# Reading a nanobody interface, one replacement at a time

The starting design is a 119-residue nanobody that sits against a mostly helical, acid-rich surface of its target, a PIN domain-containing protein from Actinomycetota. Every structure and outcome here is computed, and none is measured.

Target sequence: MRGQEAEPRVLLSVVLSDANILFPRVLRDYVLYAMAHQLIRVSWSREILHEAVEHLIDKVEGFDDAAGERLVRAMNGTFPHSQVDLTAEAMAAVADFTLIDEDDRHVIAAAVAADATILCSDDRKGFPPEVMEALGIEWVTSDAMLCTLVEEAPETMLKVHRSAVSRLRGATDASTIAALRGAKAERTADLMEILLQQS

Starting nanobody: QLQLQESGPGLVKPSETLSLTCTVSGGSISILWGLWGWIRQPPGKGLEWIGHIYASGYTIYEPSLENRVTISVDTSKNQFSLKLSSVTAADTAVYYCARIRYRRRVDHRGQGTLVTVSS

The two are predicted to dock like this:
Amino acid sequence: MRGQEAEPRVLLSVVLSDANILFPRVLRDYVLYAMAHQLIRVSWSREILHEAVEHLIDKVEGFDDAAGERLVRAMNGTFPHSQVDLTAEAMAAVADFTLIDEDDRHVIAAAVAADATILCSDDRKGFPPEVMEALGIEWVTSDAMLCTLVEEAPETMLKVHRSAVSRLRGATDASTIAALRGAKAERTADLMEILLQQS
Amino acid sequence: QLQLQESGPGLVKPSETLSLTCTVSGGSISILWGLWGWIRQPPGKGLEWIGHIYASGYTIYEPSLENRVTISVDTSKNQFSLKLSSVTAADTAVYYCARIRYRRRVDHRGQGTLVTVSS
């Protein structure tokens, strides 16, 4: 309790989430339940949600257009201030940078539009350090971000984990930890496994 | 039920602008998932992706064409369009409009329209 006010960690940054954080169910659940507990403030754009849904339709058997509509409606309904639009000002701010993949420019523009200080993405090549430094935005992986939350708010992150398990039919602690490892959130999986042993 | 149909001139003079429109029926551009785009097939060659557009208006183009291409959407007419400026004989091709999915997979396309660039 002493020195563990959630507001400093919640107020330190707005995080712009790339699609690759949102399409794996376990990462999406952890991030959204953490936001519901006010540990983190996460934003996305219409284009980011579109890409996440397209990937789900392509990769997840039985996930169709209607499921995508329901997911987007649920996310924006639960977090009505998370969606940002690509403004002309934000697009102009990122227009002249050289990127490896032009498909990543809209993600950087969304981060600018959200006034984000963190861009969370597991695309290790899409966000050149010089571009991020020029914009004042820190690129982090899902594992790095989630590890920080677990280390700073372990009791709340146990509640987040419990929600992820209870809200997914057939999920267990073990299967959820395995899902984190499958999504390359390996350090997060290690930390959560330790916390679950001690609870 | 979703159908896409190209329209526009089949003959364009060198240095002028190639302009095509795709009319979508059986579904709404502003509601359906997917990206709306253009591909082409030059004579004797394979399919080449030109670019695509989100319903929001955000575009992504093939880098070698970026300086000459514009794709736009008019949701009120349920149409999207292609303009390719400063054409040469190398731009002669069958042009297809398409609904583009993940990893540029085409799930619906038009019948195609031949555009010839000739003096």

Numbering runs sequentially along each chain, not by an antibody scheme. All three binding loops reach the target. CDR1 sets W33 among target residues including H50, V53 and V72. CDR2 gathers around target E47, while CDR3 arginines form salt bridges with target E54 and D65.

Each trial makes one replacement in the working design, meaning the best nanobody so far.

## Trial 1: G34->T

In CDR1, G34 makes a backbone hydrogen bond to target E54. What happens with threonine here?

Result: Predicted affinity falls steeply, and G34 stays. The variant has no reliable placement on the target. A branched side chain may crowd the helix or disfavor a backbone shape that glycine allows.

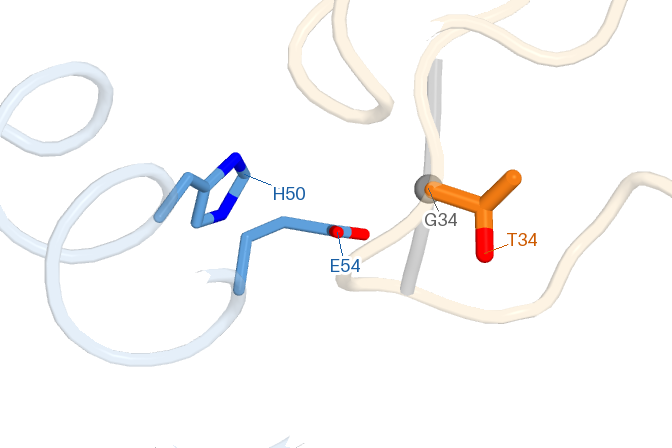
G34->T beside target H50 and E54, with the old residue gray, the new one orange and the target's residues blue. These views use one predicted model apiece and draw its polar contacts as dashes; the text goes by what most predictions agree on, which may be fewer bonds.

## Trial 2: Y54->H

Y54 in CDR2 rests against target E47 and H50 and hydrogen-bonds to E51. How does histidine compare?

Result: The variant scores far below the working design and is dropped. No dependable pose emerges, but the smaller, more polar ring plausibly covers this patch poorly.

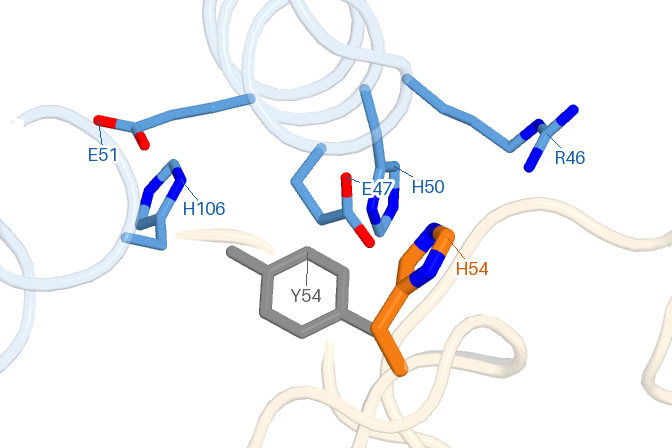
Y54->H with target R46, E47, H50, E51 and H106.

## Trial 3: W33->K

W33 in CDR1 touches target H50, V53, D65, G68, E69 and V72, and hydrogen-bonds to the D65 backbone. How does lysine fare there?

Result: The replacement is predicted to be very harmful, so W33 stays. The binding mode becomes uncertain. Despite the nearby acids, this site probably needs a broad nonpolar face, which lysine lacks.

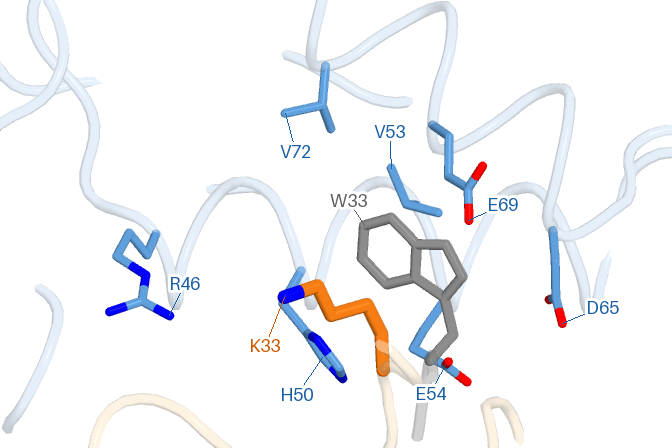
W33->K, laid onto the earlier design's pose, among target residues including H50, V53, D65 and V72.

## Trial 4: Y54->F

Phenylalanine keeps the CDR2 ring that meets target E47 and H50 and removes the hydroxyl bonded to E51. What follows?

Result: Predicted affinity rises, and F54 joins the working design. The ring still meets target E47 and H50, and binder G34 gains a backbone hydrogen bond to H50. The six-membered ring seems to matter more than the hydroxyl, whose bond may not repay the cost of shedding water.

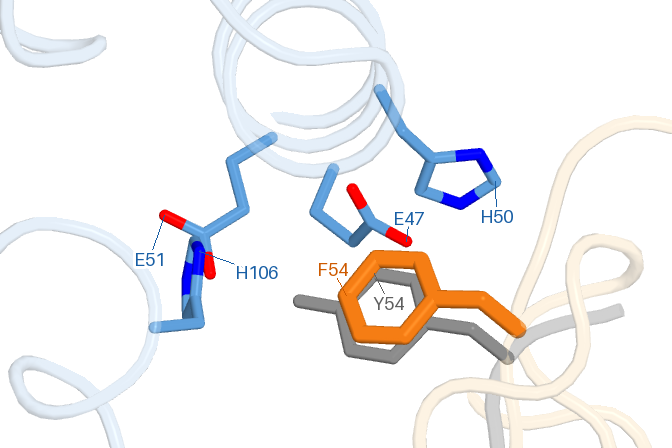
Y54->F with target E47, H50, E51 and H106.

## Trial 5: Y102->D

Y102 in CDR3 now lies along target E54, H55 and D58, with a hydrogen bond to H55. What does aspartate do here?

Result: It scores far below the working design and is set aside. The complex cannot be modelled with confidence. A likely cause is a short, negative side chain facing target E54 and D58, both acidic themselves.

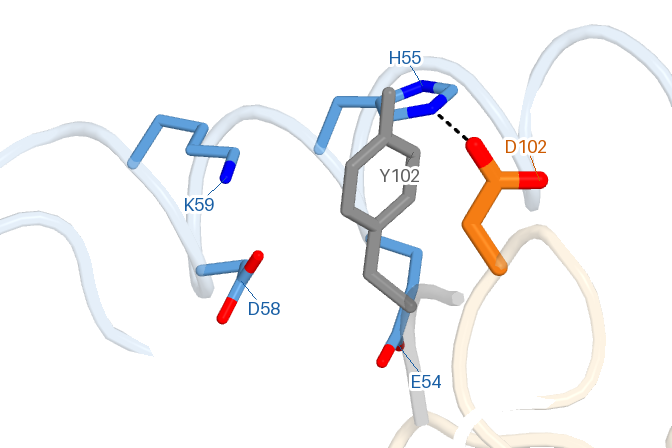
Y102->D with target E54, H55, D58 and K59.

## Trial 6: W33->F

Binder W33 retains its starting contacts, including the hydrogen bond to the target D65 backbone, and now also reaches target I57. How does a smaller aromatic ring perform?

Result: The replacement is predicted to be helpful and is carried forward. F33 touches the same residues and hydrogen-bonds to target D65 through its own backbone, while binder L32 also settles against D65. In CDR3, Y102 loses contact with target E54, and R103 no longer sits close to the like-charged target K59. The compact ring may let CDR1 seat more comfortably.

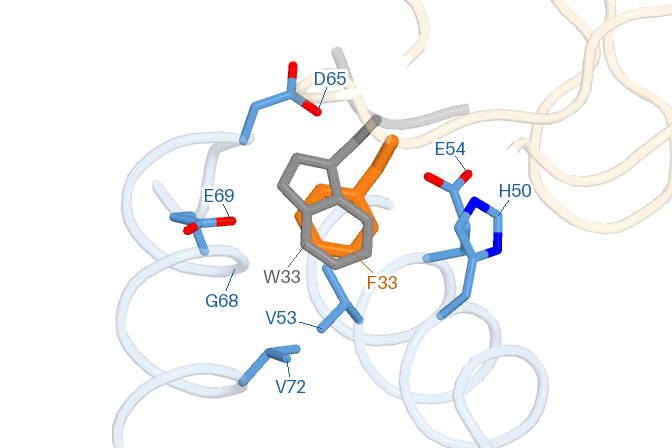
W33->F among target residues including H50, V53, D65 and V72.

## Trial 7: A55->V

A55 in CDR2 makes no consistent contact with the target. Does valine change anything?

Result: The variant scores above the working design and takes its place. V55 has no regular target partner either. Elsewhere, binder R105 gains a salt bridge to target D58, and binder L35 leaves target H50. The local contacts do not explain the gain, which may be indirect.

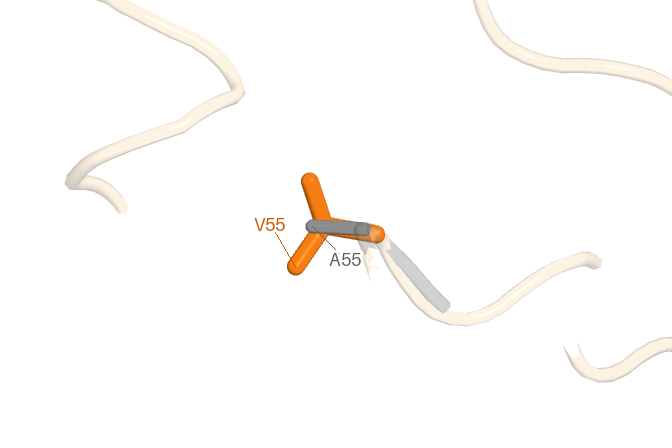
A55->V, with no target residue near enough to draw.

## Trial 8: L32->K

L32 in CDR1 leans against target D65. What is the effect of lysine beside this acid?

Result: Predicted affinity falls sharply, and L32 is kept. K32 makes a backbone hydrogen bond to target H50 but no salt bridge to D65, and binder F33 loses its backbone bond to D65. Leucine may help hold the loop in position.

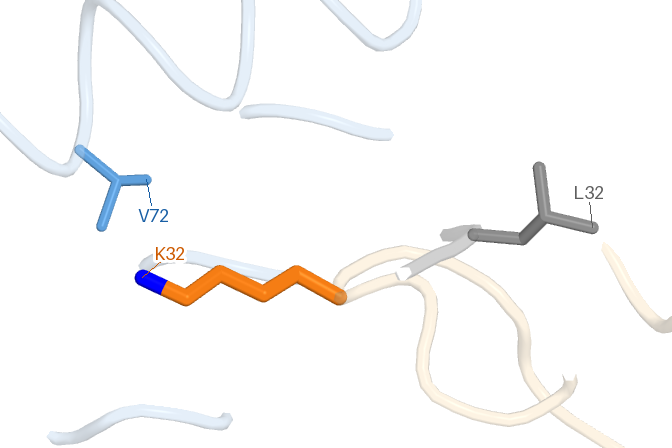
L32->K with target V72, the old binder laid onto the new pose.

## Trial 9: R101->M

R101 in CDR3 forms a salt bridge with target E54. How does methionine, long but uncharged, compare?

Result: It scores below the working design, so R101 remains. M101 touches target E54, I57 and D58, but the salt bridge is gone. Binder G34 also loses its bond to target H50, and binder F54 its contacts with H50 and E51. The charge pair may steady the wider interface.

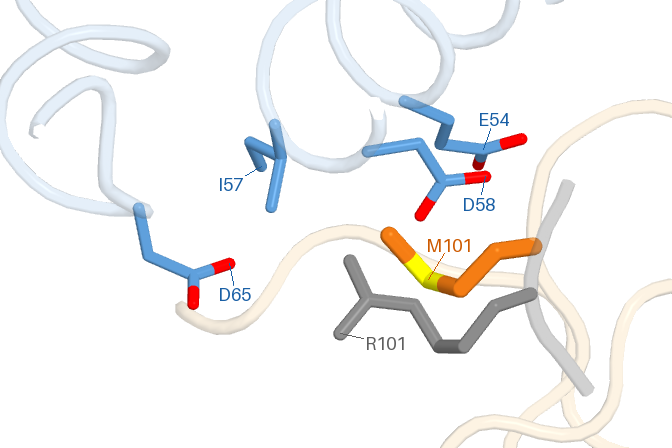
R101->M with target E54, I57, D58 and D65.

## Trial 10: L32->N

Asparagine is polar and roughly similar in shape to L32, the CDR1 residue touching target D65. How does it fare?

Result: The replacement is predicted to be strongly harmful and is not kept. N32 only grazes D65. Binder F33 picks up target E54, binder L35 regains target H50, and binder I60 shifts from target D103 to E102. Without leucine's nonpolar surface, the nanobody appears to sit differently.

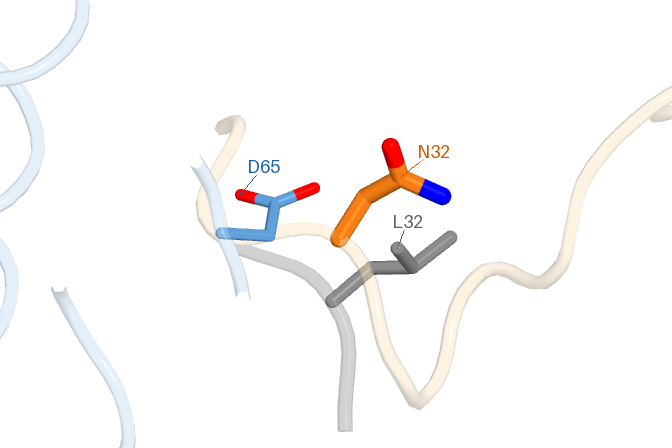
L32->N beside target D65.

## Trial 11: F33->G

F33 in CDR1 contacts target H50, V53, I57, D65, G68, E69 and V72. What happens with glycine in its place?

Result: Predicted affinity falls a long way, and F33 stays. No convincing pose is found. Removing the ring probably leaves a central patch uncovered and loosens the loop.

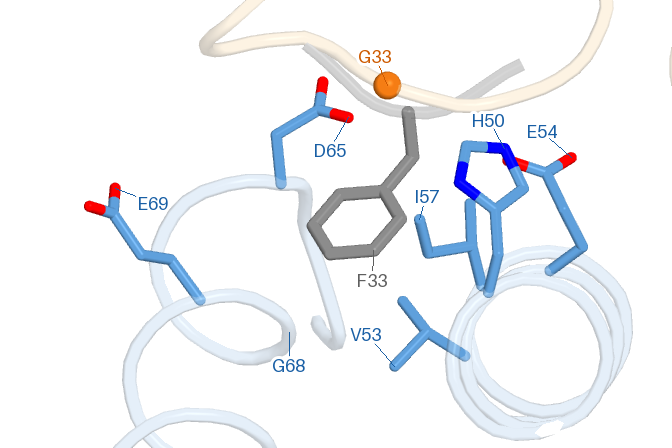
F33->G, laid onto the earlier design's pose, among target residues including H50, V53, I57 and D65.

## Trial 12: Y102->L

At this stage, Y102 in CDR3 touches target H55 and D58. What does leucine make of the site?

Result: The replacement is predicted to be harmless, scoring about level, and the working design keeps Y102. L102 contacts target E54, H55 and D58, while the salt bridge to D58 passes from binder R105 to R103. An uncharged, fairly bulky side chain seems sufficient.

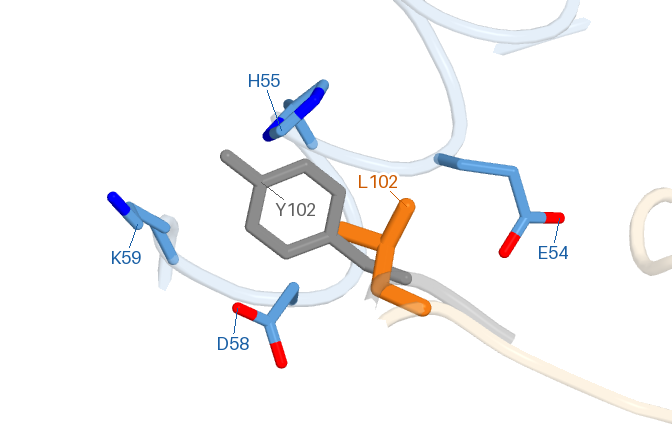
Y102->L with target E54, H55, D58 and K59.

## Trial 13: Y58->R

Y58 in CDR2 nestles against target E47, L86, M91 and H106. How does arginine do on this mixed surface?

Result: The variant scores far below the working design and is discarded. R58 forms a salt bridge with target E47 and still meets H106, but gives up L86 and M91. Binder V55 gains contacts with target R46 and H50, and binder R101 pairs with target D65. In CDR1, however, L32 leaves target D65, and F33 loses both target I57 and its bond to D65. The new charge pairs apparently cannot offset the lost packing.

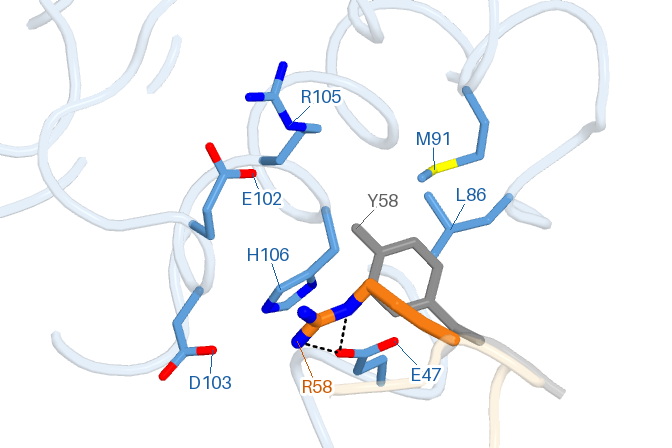
Y58->R among target residues including E47, L86, M91 and H106.

## Trial 14: F54->Y

F54 in CDR2 now touches target E47, H50 and E51. With other positions changed since trial 4, what does restoring the hydroxyl do?

Result: Predicted affinity falls, so F54 is retained. Y54 meets target E47 and H50 but loses E51, without recovering its original hydrogen bond. This again suggests that a plain nonpolar ring suits the site.

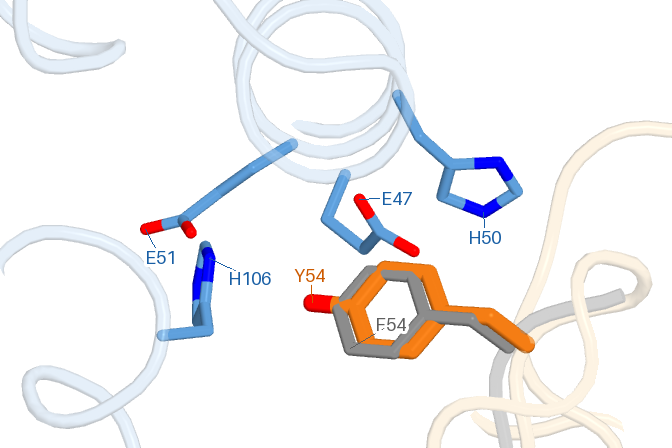
F54->Y with target E47, H50, E51 and H106.

## Trial 15: L32->I

L32 in CDR1 contacts target D65. How does its isomer isoleucine, branched nearer the backbone, compare?

Result: It scores below the working design, and L32 stays. I32 makes only glancing contact with D65. The loss is milder than with lysine or asparagine, suggesting that both nonpolar character and shape count.

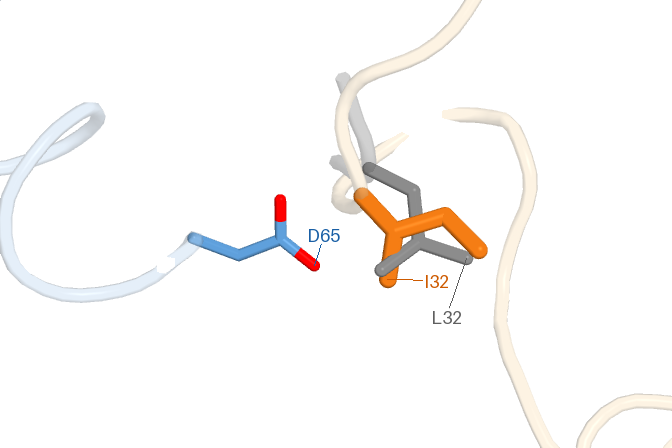
L32->I beside target D65.

## The final design

The best design carries W33->F, Y54->F and A55->V. It scores far above the start, and its predicted interface is moderately confident.

Final nanobody: QLQLQESGPGLVKPSETLSLTCTVSGGSISILFGLWGWIRQPPGKGLEWIGHIFVSGYTIYEPSLENRVTISVDTSKNQFSLKLSSVTAADTAVYYCARIRYRRRVDHRGQGTLVTVSS

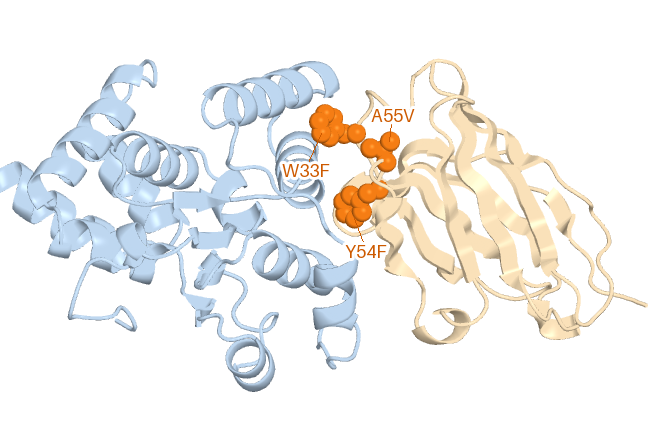
The whole final complex, with the target pale blue, the binder pale orange and the side chains that differ from the start as orange spheres.

## What this target wants from a binder

In CDR1, the predictions favor leucine at 32 against target D65, phenylalanine at 33 over target V53, I57 and V72, and glycine at 34, whose backbone bonds to target H50 and E54. In CDR2, they favor phenylalanine at 54 beside target E47 and H50, and tyrosine at 58 reaching target L86 and M91. Valine is preferred to alanine at 55, for unclear reasons.

In CDR3, they favor arginine at 101, paired with target E54, and a bulky neutral residue such as tyrosine or leucine at 102. Binder R99, R104 and R105 also form modelled salt bridges, with target D65, D103 and D58 respectively, though no trial tests them.

The predictions argue against an acid at binder position 102, threonine at 34, histidine at 54, polar residues at 32 and losing the ring at 33. Acidic as this surface is, they also disfavor trading the packing side chains at 32, 33 or 58 for positive charge.